# Side-chain swaps in a nanobody against L-rhamnose mutarotase

The target is L-rhamnose mutarotase from Rhizobiaceae.

Target sequence: MGSTKAFLLRIRQGKIAEYKRRHAQIWPEMVEALEQLGYRHYDIFVHEDSGCVFGHVLIDSTVTGQADHPTILRWRAYMADVLEMDGDLPVQEALEKVFALSHHV

Starting nanobody, numbered sequentially along the chain: QVKLEESGGGLVQAGGSLRLSCAASGRTDSINRMGWFRQTPGKERELVAAIDLFLGYTHYADSVKGRFTISRDNAKSTVYLQMNSLKPEDTAVYYCAAARRRGRYDYWGPGTQVTVSS

In silico complex, binder last:
């Protein structure tokens, strides 16, 4: 059984096209890493006027995620020049789920 | 509303090990980071270790790197702090905390005492 979550990231000014290109060419090993962390569905949405990115994920809660997965650390470093960062971490916010239709059906 | 409940504190000799646990319950979908802070009397709480619940990034205070390890169990909504090679200066009340966003911890546990005797 899985649970859905959502989060917000912010793209640096002028970097939306590059953000999109890098995701269109996502590393195969990054896809494998996300699967190993239990990600079963992962959509990413960009709001261009604001530069906000919204992720919506389905996570298999029975999978214990490994901390500091080597591929994910490389991806974080790779994306640091296109995402707003605070130190070594992307600025990221969890979004509150306020309605869930399929969760109740 | 998120509730945090710590366990695993206690008395241990220098060089020993302890494992702290923090169980989260309630609206856990609203948090993306959990961490451990510690406080000694007369000082401000300091961040010891944190883990991002999305992609698993970790952060450690310099004073604990190589000795402490933070980890999580998504099925139990629980984070752990494995504390090895403990020193008397690690003596403190340890608090579990959870955040919706970086830099602001909105939820706190009641704390657990760790005492390291020399």
């Amino acid at each position: 059984m899985g649970s859905t979550k959502a989060f917000l990231l912010r793209i640096r000014q002028g970097k939306i096209a590059e953000y999109k290109r890098r995701h269109a060419q996502i590393w195969p090993e990054m896809v494998e890493a996300l699967e190993q962390l239990g990600y079963r569905h992962y959509d990413i949405f960009v709001h261009e006027d604001s530069g906000c990115v919204f992720g919506h994920v389905l996570i298999d809660s029975t999978v214990t995620g490994q901390a500091d997965h080597p591929t994910i650390l490389r991806w974080r470093a790779y994306m640091a020049d296109v995402l707003e960062m605070d130190g070594d971490l992307p600025v990221q916010e969890a979004l509150e789920k306020v309605f869930a239709l399929s969760h109740h059906v | 509303q998120v509730k945090l409940e710590e366990s695993g504190g206690g008395l241990v000799q220098a060089g020993g090990s302890l494992r702290l646990s923090c169980a989260a319950s309630g609206r856990t979908d609203s948090i993306n980071r959990m961490g451990w802070f510690r406080q000694t009397p007369g000082k401000e709480r300091e961040l010891v270790a944190a883990i991002d619940l999305f992609l698993g990034y970790t952060h450690y205070a310099d004073s604990v790197k190589g000795r402490f390890t933070i980890s999580r169990d998504n099925a139990k909504s629980t984070v752990y702090l494995q504390m090895n090679s403990l020193k008397p200066e690690d003596t403190a009340v340890y608090y579990c905390a959870a955040a919706r966003r970086r830099g602001r911890y909105d939820y706190w546990g009641p704390g657990t005492q760790v005492t390291v005797s020399s």

All structures and outcomes here are computed predictions, not measurements.

## Trial 1: N32A, D52N, L55F

In the binder's CDR1, N32 hydrogen-bonds to the backbone of target Q92 and rests on A94. In CDR2, D52 grazes target Q92 and L55 packs against I72. With N32A, D52N and L55F, does predicted binding drop?

Result: No, it climbs sharply, making this the best design so far. A32 gives up close contact, but N52 hydrogen-bonds to target Q92 and F55 meets target F7. The amide and aromatic pairings may both help, though neither is tested alone.

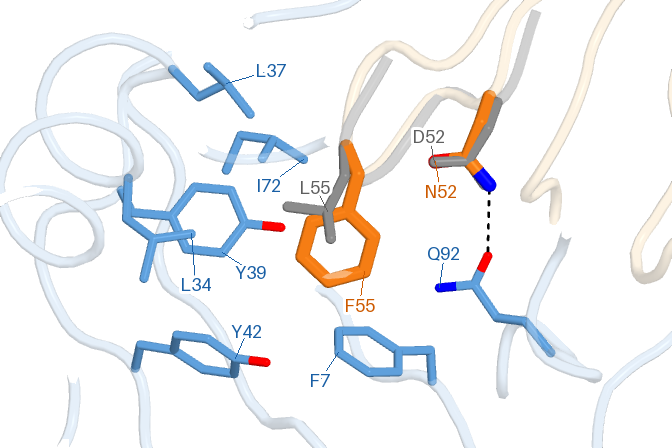
L55F and D52N near target F7, Y39, I72 and Q92, with old side chains gray, new ones orange and target residues blue. These views use one predicted model apiece and draw its polar contacts as dashes; a bond that most other predictions lack is treated as absent in the text.

## Trial 2: Y57F

Binder Y57, in CDR2, lies against target I72, L73, R76 and L89. What does Y57F do to complex formation?

Result: It is predicted to be about unaffected, and Y57 stays. Phenylalanine keeps the same partners, suggesting that the hydroxyl adds little.

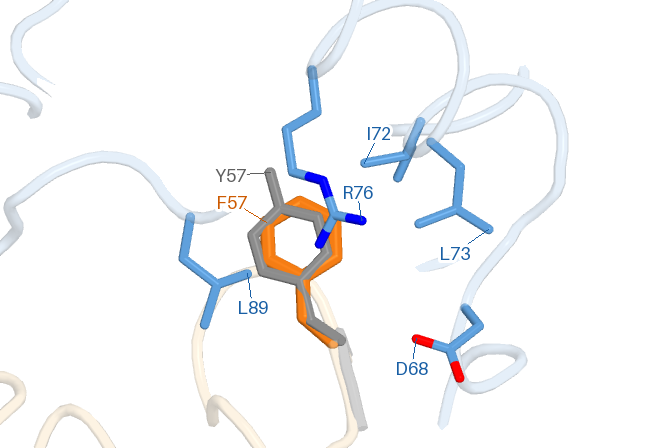
Y57F beside target I72, L73, R76 and L89.

## Trial 3: R33E, G103N

Neither binder R33, in CDR1, nor G103, in CDR3, touches the target consistently. Do R33E and G103N strengthen or weaken binding?

Result: They are predicted to strengthen it, and both carry forward. N103 hydrogen-bonds to target D86, a plausible benefit. E33 still has no regular partner, but an indirect effect of its reversed charge remains possible.

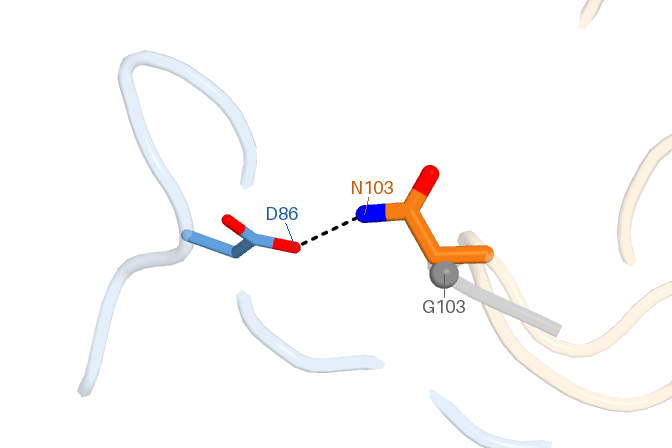
G103N beside target D86.

## Trial 4: D29S, F54M, R100H

Binder D29, in CDR1, brushes target T4, K5 and K97. F54, in CDR2, nestles among target K5, F7, V57, Q92 and A94, while R100, in CDR3, pairs backbones with A94. With D29S, F54M and R100H, does predicted binding fall?

Result: Yes, it falls, and the swaps are discarded. S29 remains peripheral and H100 keeps the backbone bond. M54 reaches target I59 but loses V57, Q92 and A94, so a flexible chain may fill this site less well than a ring.

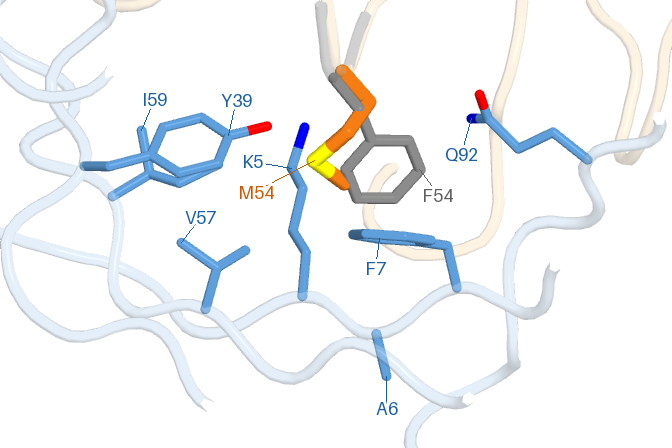
F54M among target K5, F7, V57, I59 and Q92.

## Trial 5: D29T

Binder D29 only skims the target near K5 and K97. How does D29T affect complex formation?

Result: Little change is predicted, so D29 remains. Threonine packs on target K5, but this edge contact apparently adds little.

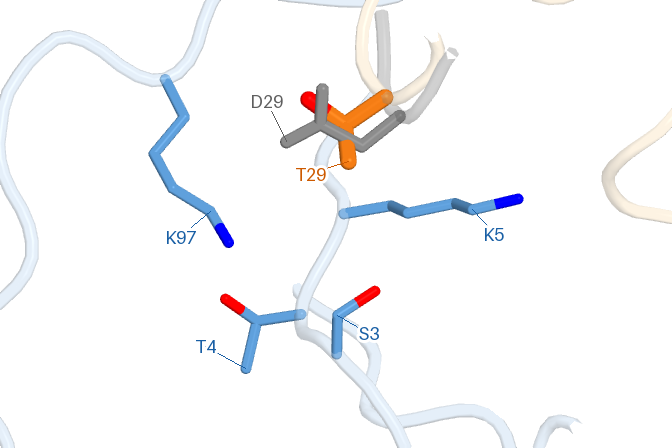
D29T near target T4, K5 and K97.

## Trial 6: R102T

Binder R102, in CDR3, initially formed a salt bridge with target D86 but now just leans on L89. Does R102T make binding stronger or weaker?

Result: Stronger, by prediction, and this becomes the best design so far. T102 packs on target L89 and V91, hydrogen-bonds to the backbone of P90 and Q92, and pairs its own backbone with Q92. A short side chain with a hydroxyl and a methyl probably lets the loops fit closely.

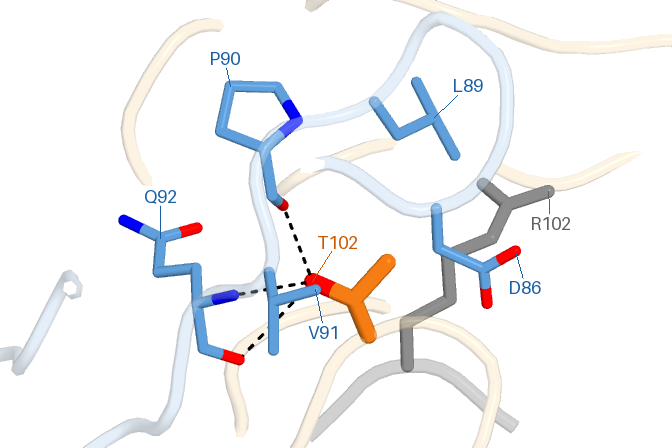
R102T beside target L89, P90, V91 and Q92.

## Trial 7: F55L, T58P

In the binder's CDR2, F55 now contacts target F7, L34 and Y39, and T58 hydrogen-bonds to D68 through both backbone and side chain. With F55L and T58P, does predicted binding decline?

Result: Yes, and neither swap is kept. L55 shifts to target I72, and binder framework residue N74 loses its bonds to target V63 and T64. Proline has neither a hydroxyl nor a backbone NH, and the loss of both bonds to target D68 is a likely cost.

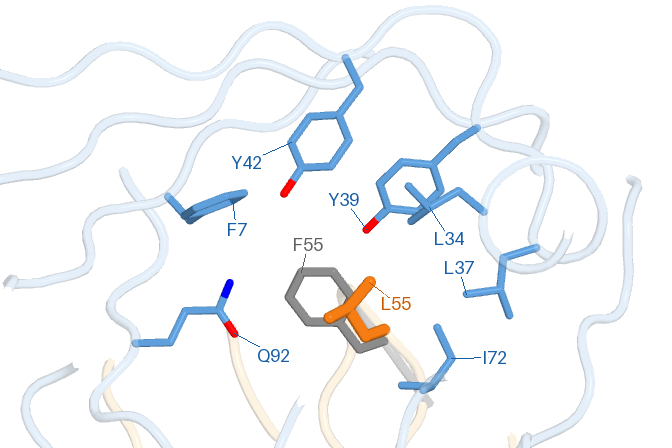
F55L among target F7, L34, Y39 and I72.

## Trial 8: T102K

Binder T102 grips the target loop from L89 to Q92. What follows for complex formation after T102K?

Result: It is predicted to be disfavoured, so T102 stays. Lysine only brushes target D86, L89 and Q92, and the hydrogen bonds vanish. Like arginine, it seems too long for this close fit.

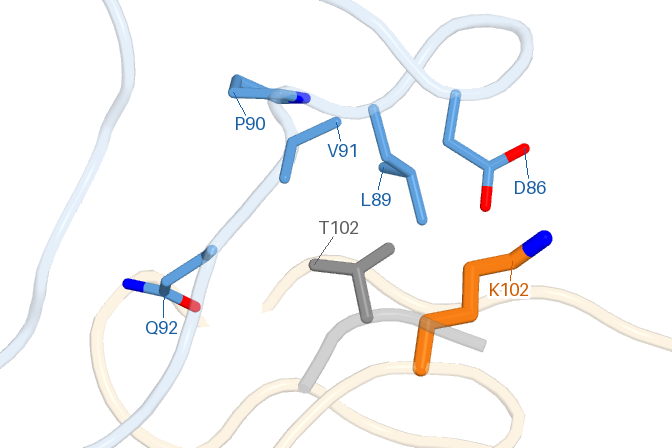
T102K near target D86, L89 and Q92.

## Trial 9: F54N, Y57N

Binder F54 fills the site beside target F7 and V57, while binder Y57 rests on target R76 and L89. Do F54N and Y57N strengthen or weaken binding?

Result: They are predicted to weaken it greatly and are dropped. N54 hydrogen-bonds to target K5 and Q92 but keeps only F7 as a packing partner, and N57 hardly reaches the target. New polar bonds apparently cannot repay the loss of two rings, though each ring's share is unknown.

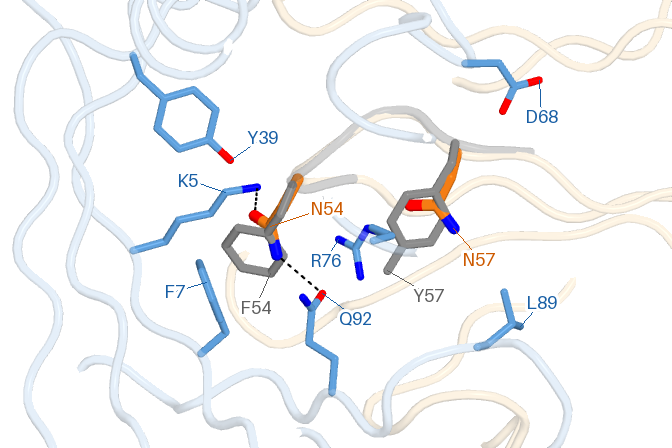
F54N and Y57N near target K5, F7, R76, L89 and Q92.

## Trial 10: R27K

Binder R27, in CDR1, packs and forms a salt bridge with target E96, and hydrogen-bonds to the backbone of K97. With R27K, does predicted binding drop?

Result: No, it holds about steady, and R27 is retained. Lysine keeps only the salt bridge, so the other contacts appear dispensable.

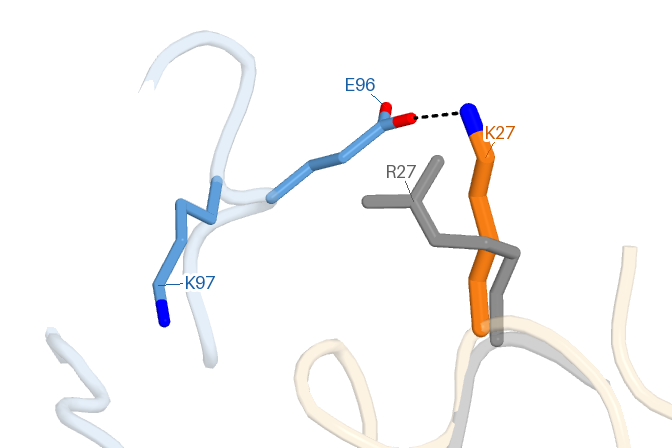
R27K beside target E96 and K97.

## Trial 11: R101S

Binder R101, in CDR3, packs on target V91 and E93 and forms a salt bridge with E93, but sits near positively charged target R10. How does complex formation respond to R101S?

Result: It is predicted to stay much the same, and R101 remains. Serine still touches target E93. Losing an attraction and a repulsion together may roughly cancel.

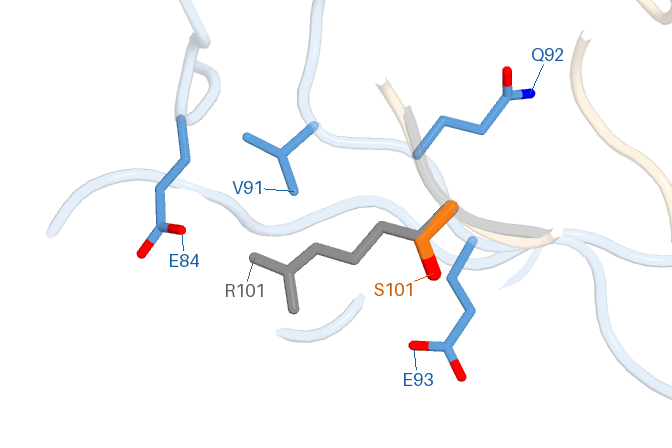
R101S near target V91 and E93.

## Trial 12: S30R, A32R, R100M

Binder S30 and A32, in CDR1, sit lightly beside target A94, whose backbone bonds to binder R100. Do S30R, A32R and R100M tighten or loosen binding?

Result: They are predicted to loosen it, and none is kept. R30 reaches target E96, R32 hydrogen-bonds to Q92, and M100 preserves the backbone bond. However, binder F54 loses target Q92 and binder R101 loses target V91, so the added bulk may displace better contacts.

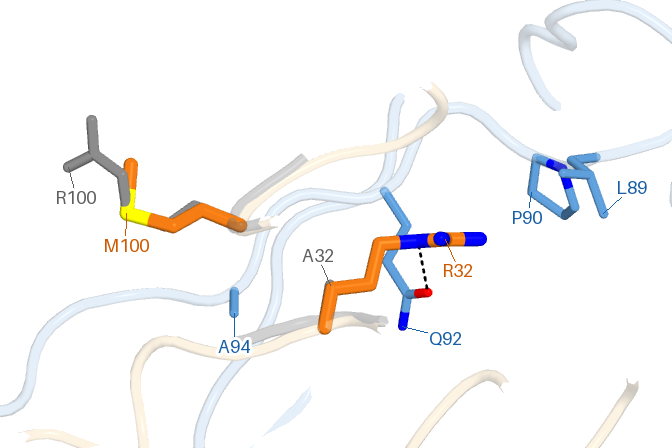
A32R and R100M near target Q92 and A94.

## Trial 13: F55L, R100S

Binder F55 touches target F7, L34 and Y39, and R100 holds target A94 through its backbone. With F55L and R100S, does predicted binding fall?

Result: No, it stays about level, and the best design so far stands. L55 packs on target Y39 and I72, while S100 keeps a bond that needs no particular side chain. Leucine's tolerance here casts more suspicion on the proline in trial 7.

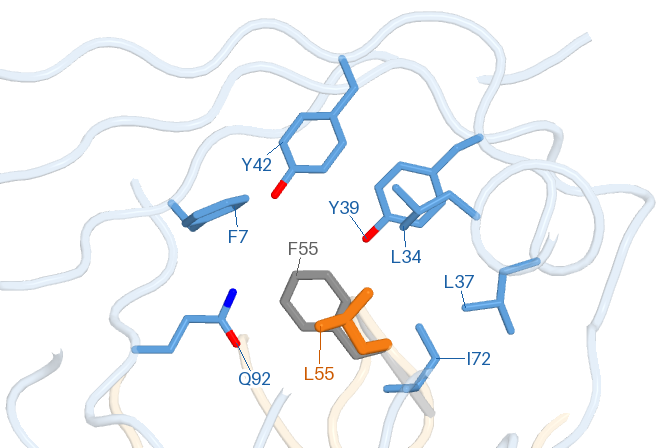
F55L near target F7, Y39 and I72.

## Trial 14: F55I

Binder F55 occupies the hydrophobic patch at target F7, L34 and Y39. What does F55I do to complex formation?

Result: It is predicted to be disfavoured, so F55 stays. Isoleucine contacts target L37, Y39 and I72, while binder F54 loses target V57 and binder N74 loses its bonds to target V63 and T64. Branching next to the backbone may unsettle the binder's position.

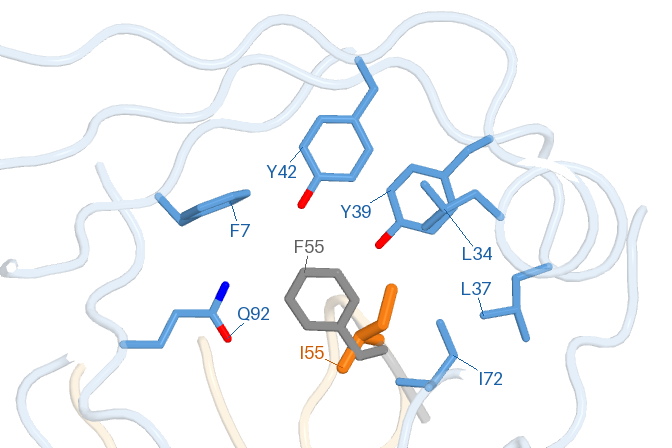
F55I among target F7, L34, L37, Y39 and I72.

## Trial 15: F54Y, R100I, N103G

Binder F54 packs in the site lined by target F7, V57 and A94. R100 pairs backbones with target A94, and N103 hydrogen-bonds to D86. Is binding stronger or weaker with F54Y, R100I and N103G?

Result: It is predicted to be weaker, and the swaps are set aside. Y54 bonds to the backbone of target A6 but loses V57 and A94. I100 keeps its backbone bond and packs on target A94, while G103 loses D86. The added hydroxyl, the missing amide or both could be responsible.

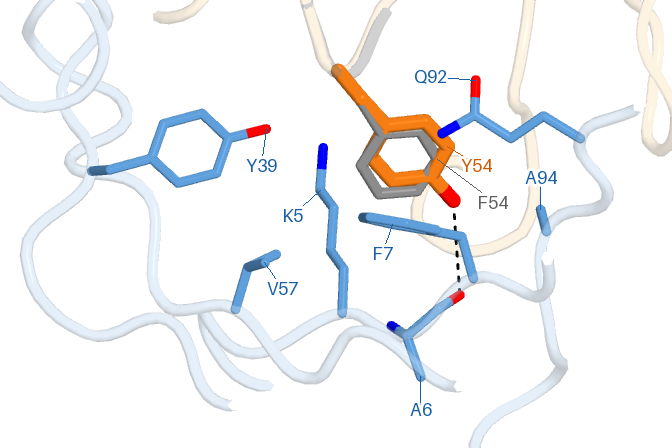
F54Y among target A6, F7, V57 and A94.

## Trial 16: F55L, G56N

Binder F55 lies against target F7, L34 and Y39, and its neighbour G56 pairs backbones with target D68. With F55L and G56N, does predicted binding drop?

Result: No, it barely moves, and neither swap carries forward. L55 packs on target L37, Y39 and I72. N56 keeps the D68 bond and adds one to the backbone of target G65, with no evident net gain.

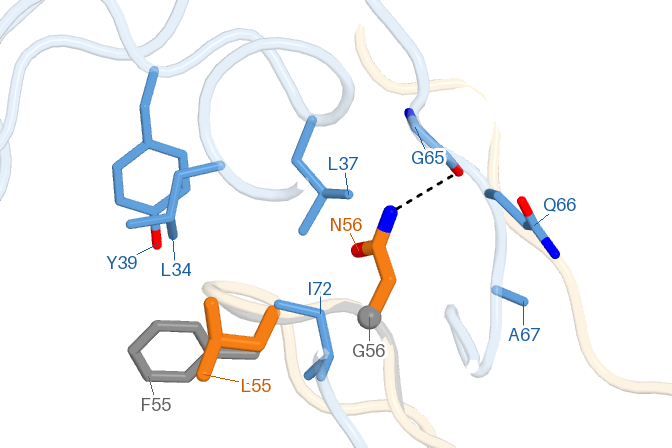
F55L and G56N near target L37, Y39, G65 and I72.

## Trial 17: R27S, D29E, Y57F

Binder R27 engages target E96 and K97, D29 skims the surface near K97, and Y57 rests on R76 and L89. How do R27S, D29E and Y57F affect complex formation?

Result: It is predicted to be about unchanged, so the best design so far stands. S27 loses contact, E29 packs on target K97, and F57 touches I72, L73, R76 and L89. The salt bridge to target E96 seems expendable, unless the other swaps compensate.

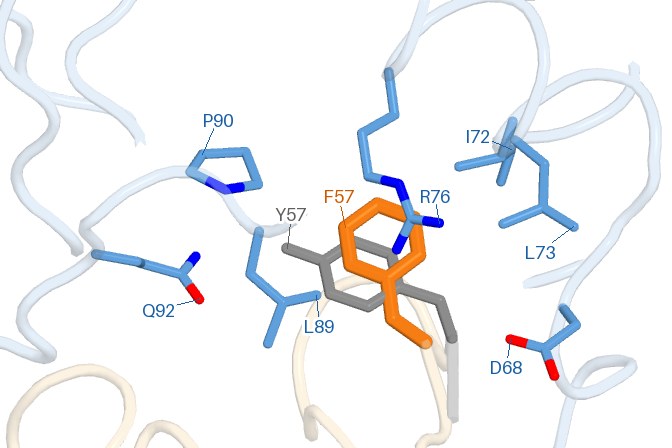
Y57F beside target I72, L73, R76 and L89.

## The best design and what the target wants

The overall best comes from trial 6 and carries N32A, R33E, D52N, L55F, R102T and G103N. It is predicted to bind far better than the starting nanobody, with a confidently modelled interface.

Final sequence: QVKLEESGGGLVQAGGSLRLSCAASGRTDSIAEMGWFRQTPGKERELVAAINLFFGYTHYADSVKGRFTISRDNAKSTVYLQMNSLKPEDTAVYYCAAARRTNRYDYWGPGTQVTVSS

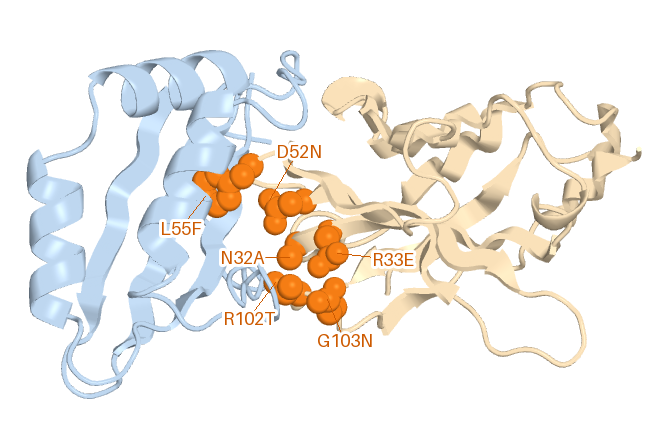
The final complex, with the target pale blue, the binder pale orange and side chains that differ from the start as orange spheres.

The predictions favor a hydrophobic CDR2. Phenylalanine at binder position 54 packs beside target F7 and V57, and every variant replacing it fares worse, though each includes other swaps. Position 55 suits phenylalanine against target F7, L34 and Y39, with leucine tolerated in some combinations. Position 57 accepts tyrosine or phenylalanine against target R76 and L89.

Around this core, the predictions favor short polar side chains. The clearest case is binder T102, against the backbone of target P90 and Q92. Binder N52, T58 and N103 bond to target Q92, D68 and D86 respectively, although their contributions are never isolated. Binder positions 27, 29 and 101 are more forgiving, and position 100 keeps its backbone bond with every side chain tried.

The predictions argue against isoleucine at binder position 55 and long, positive side chains at 102. Less certainly, they also discourage proline at 58, arginines at 30 and 32, and trading the rings at 54 and 57 for small polar groups.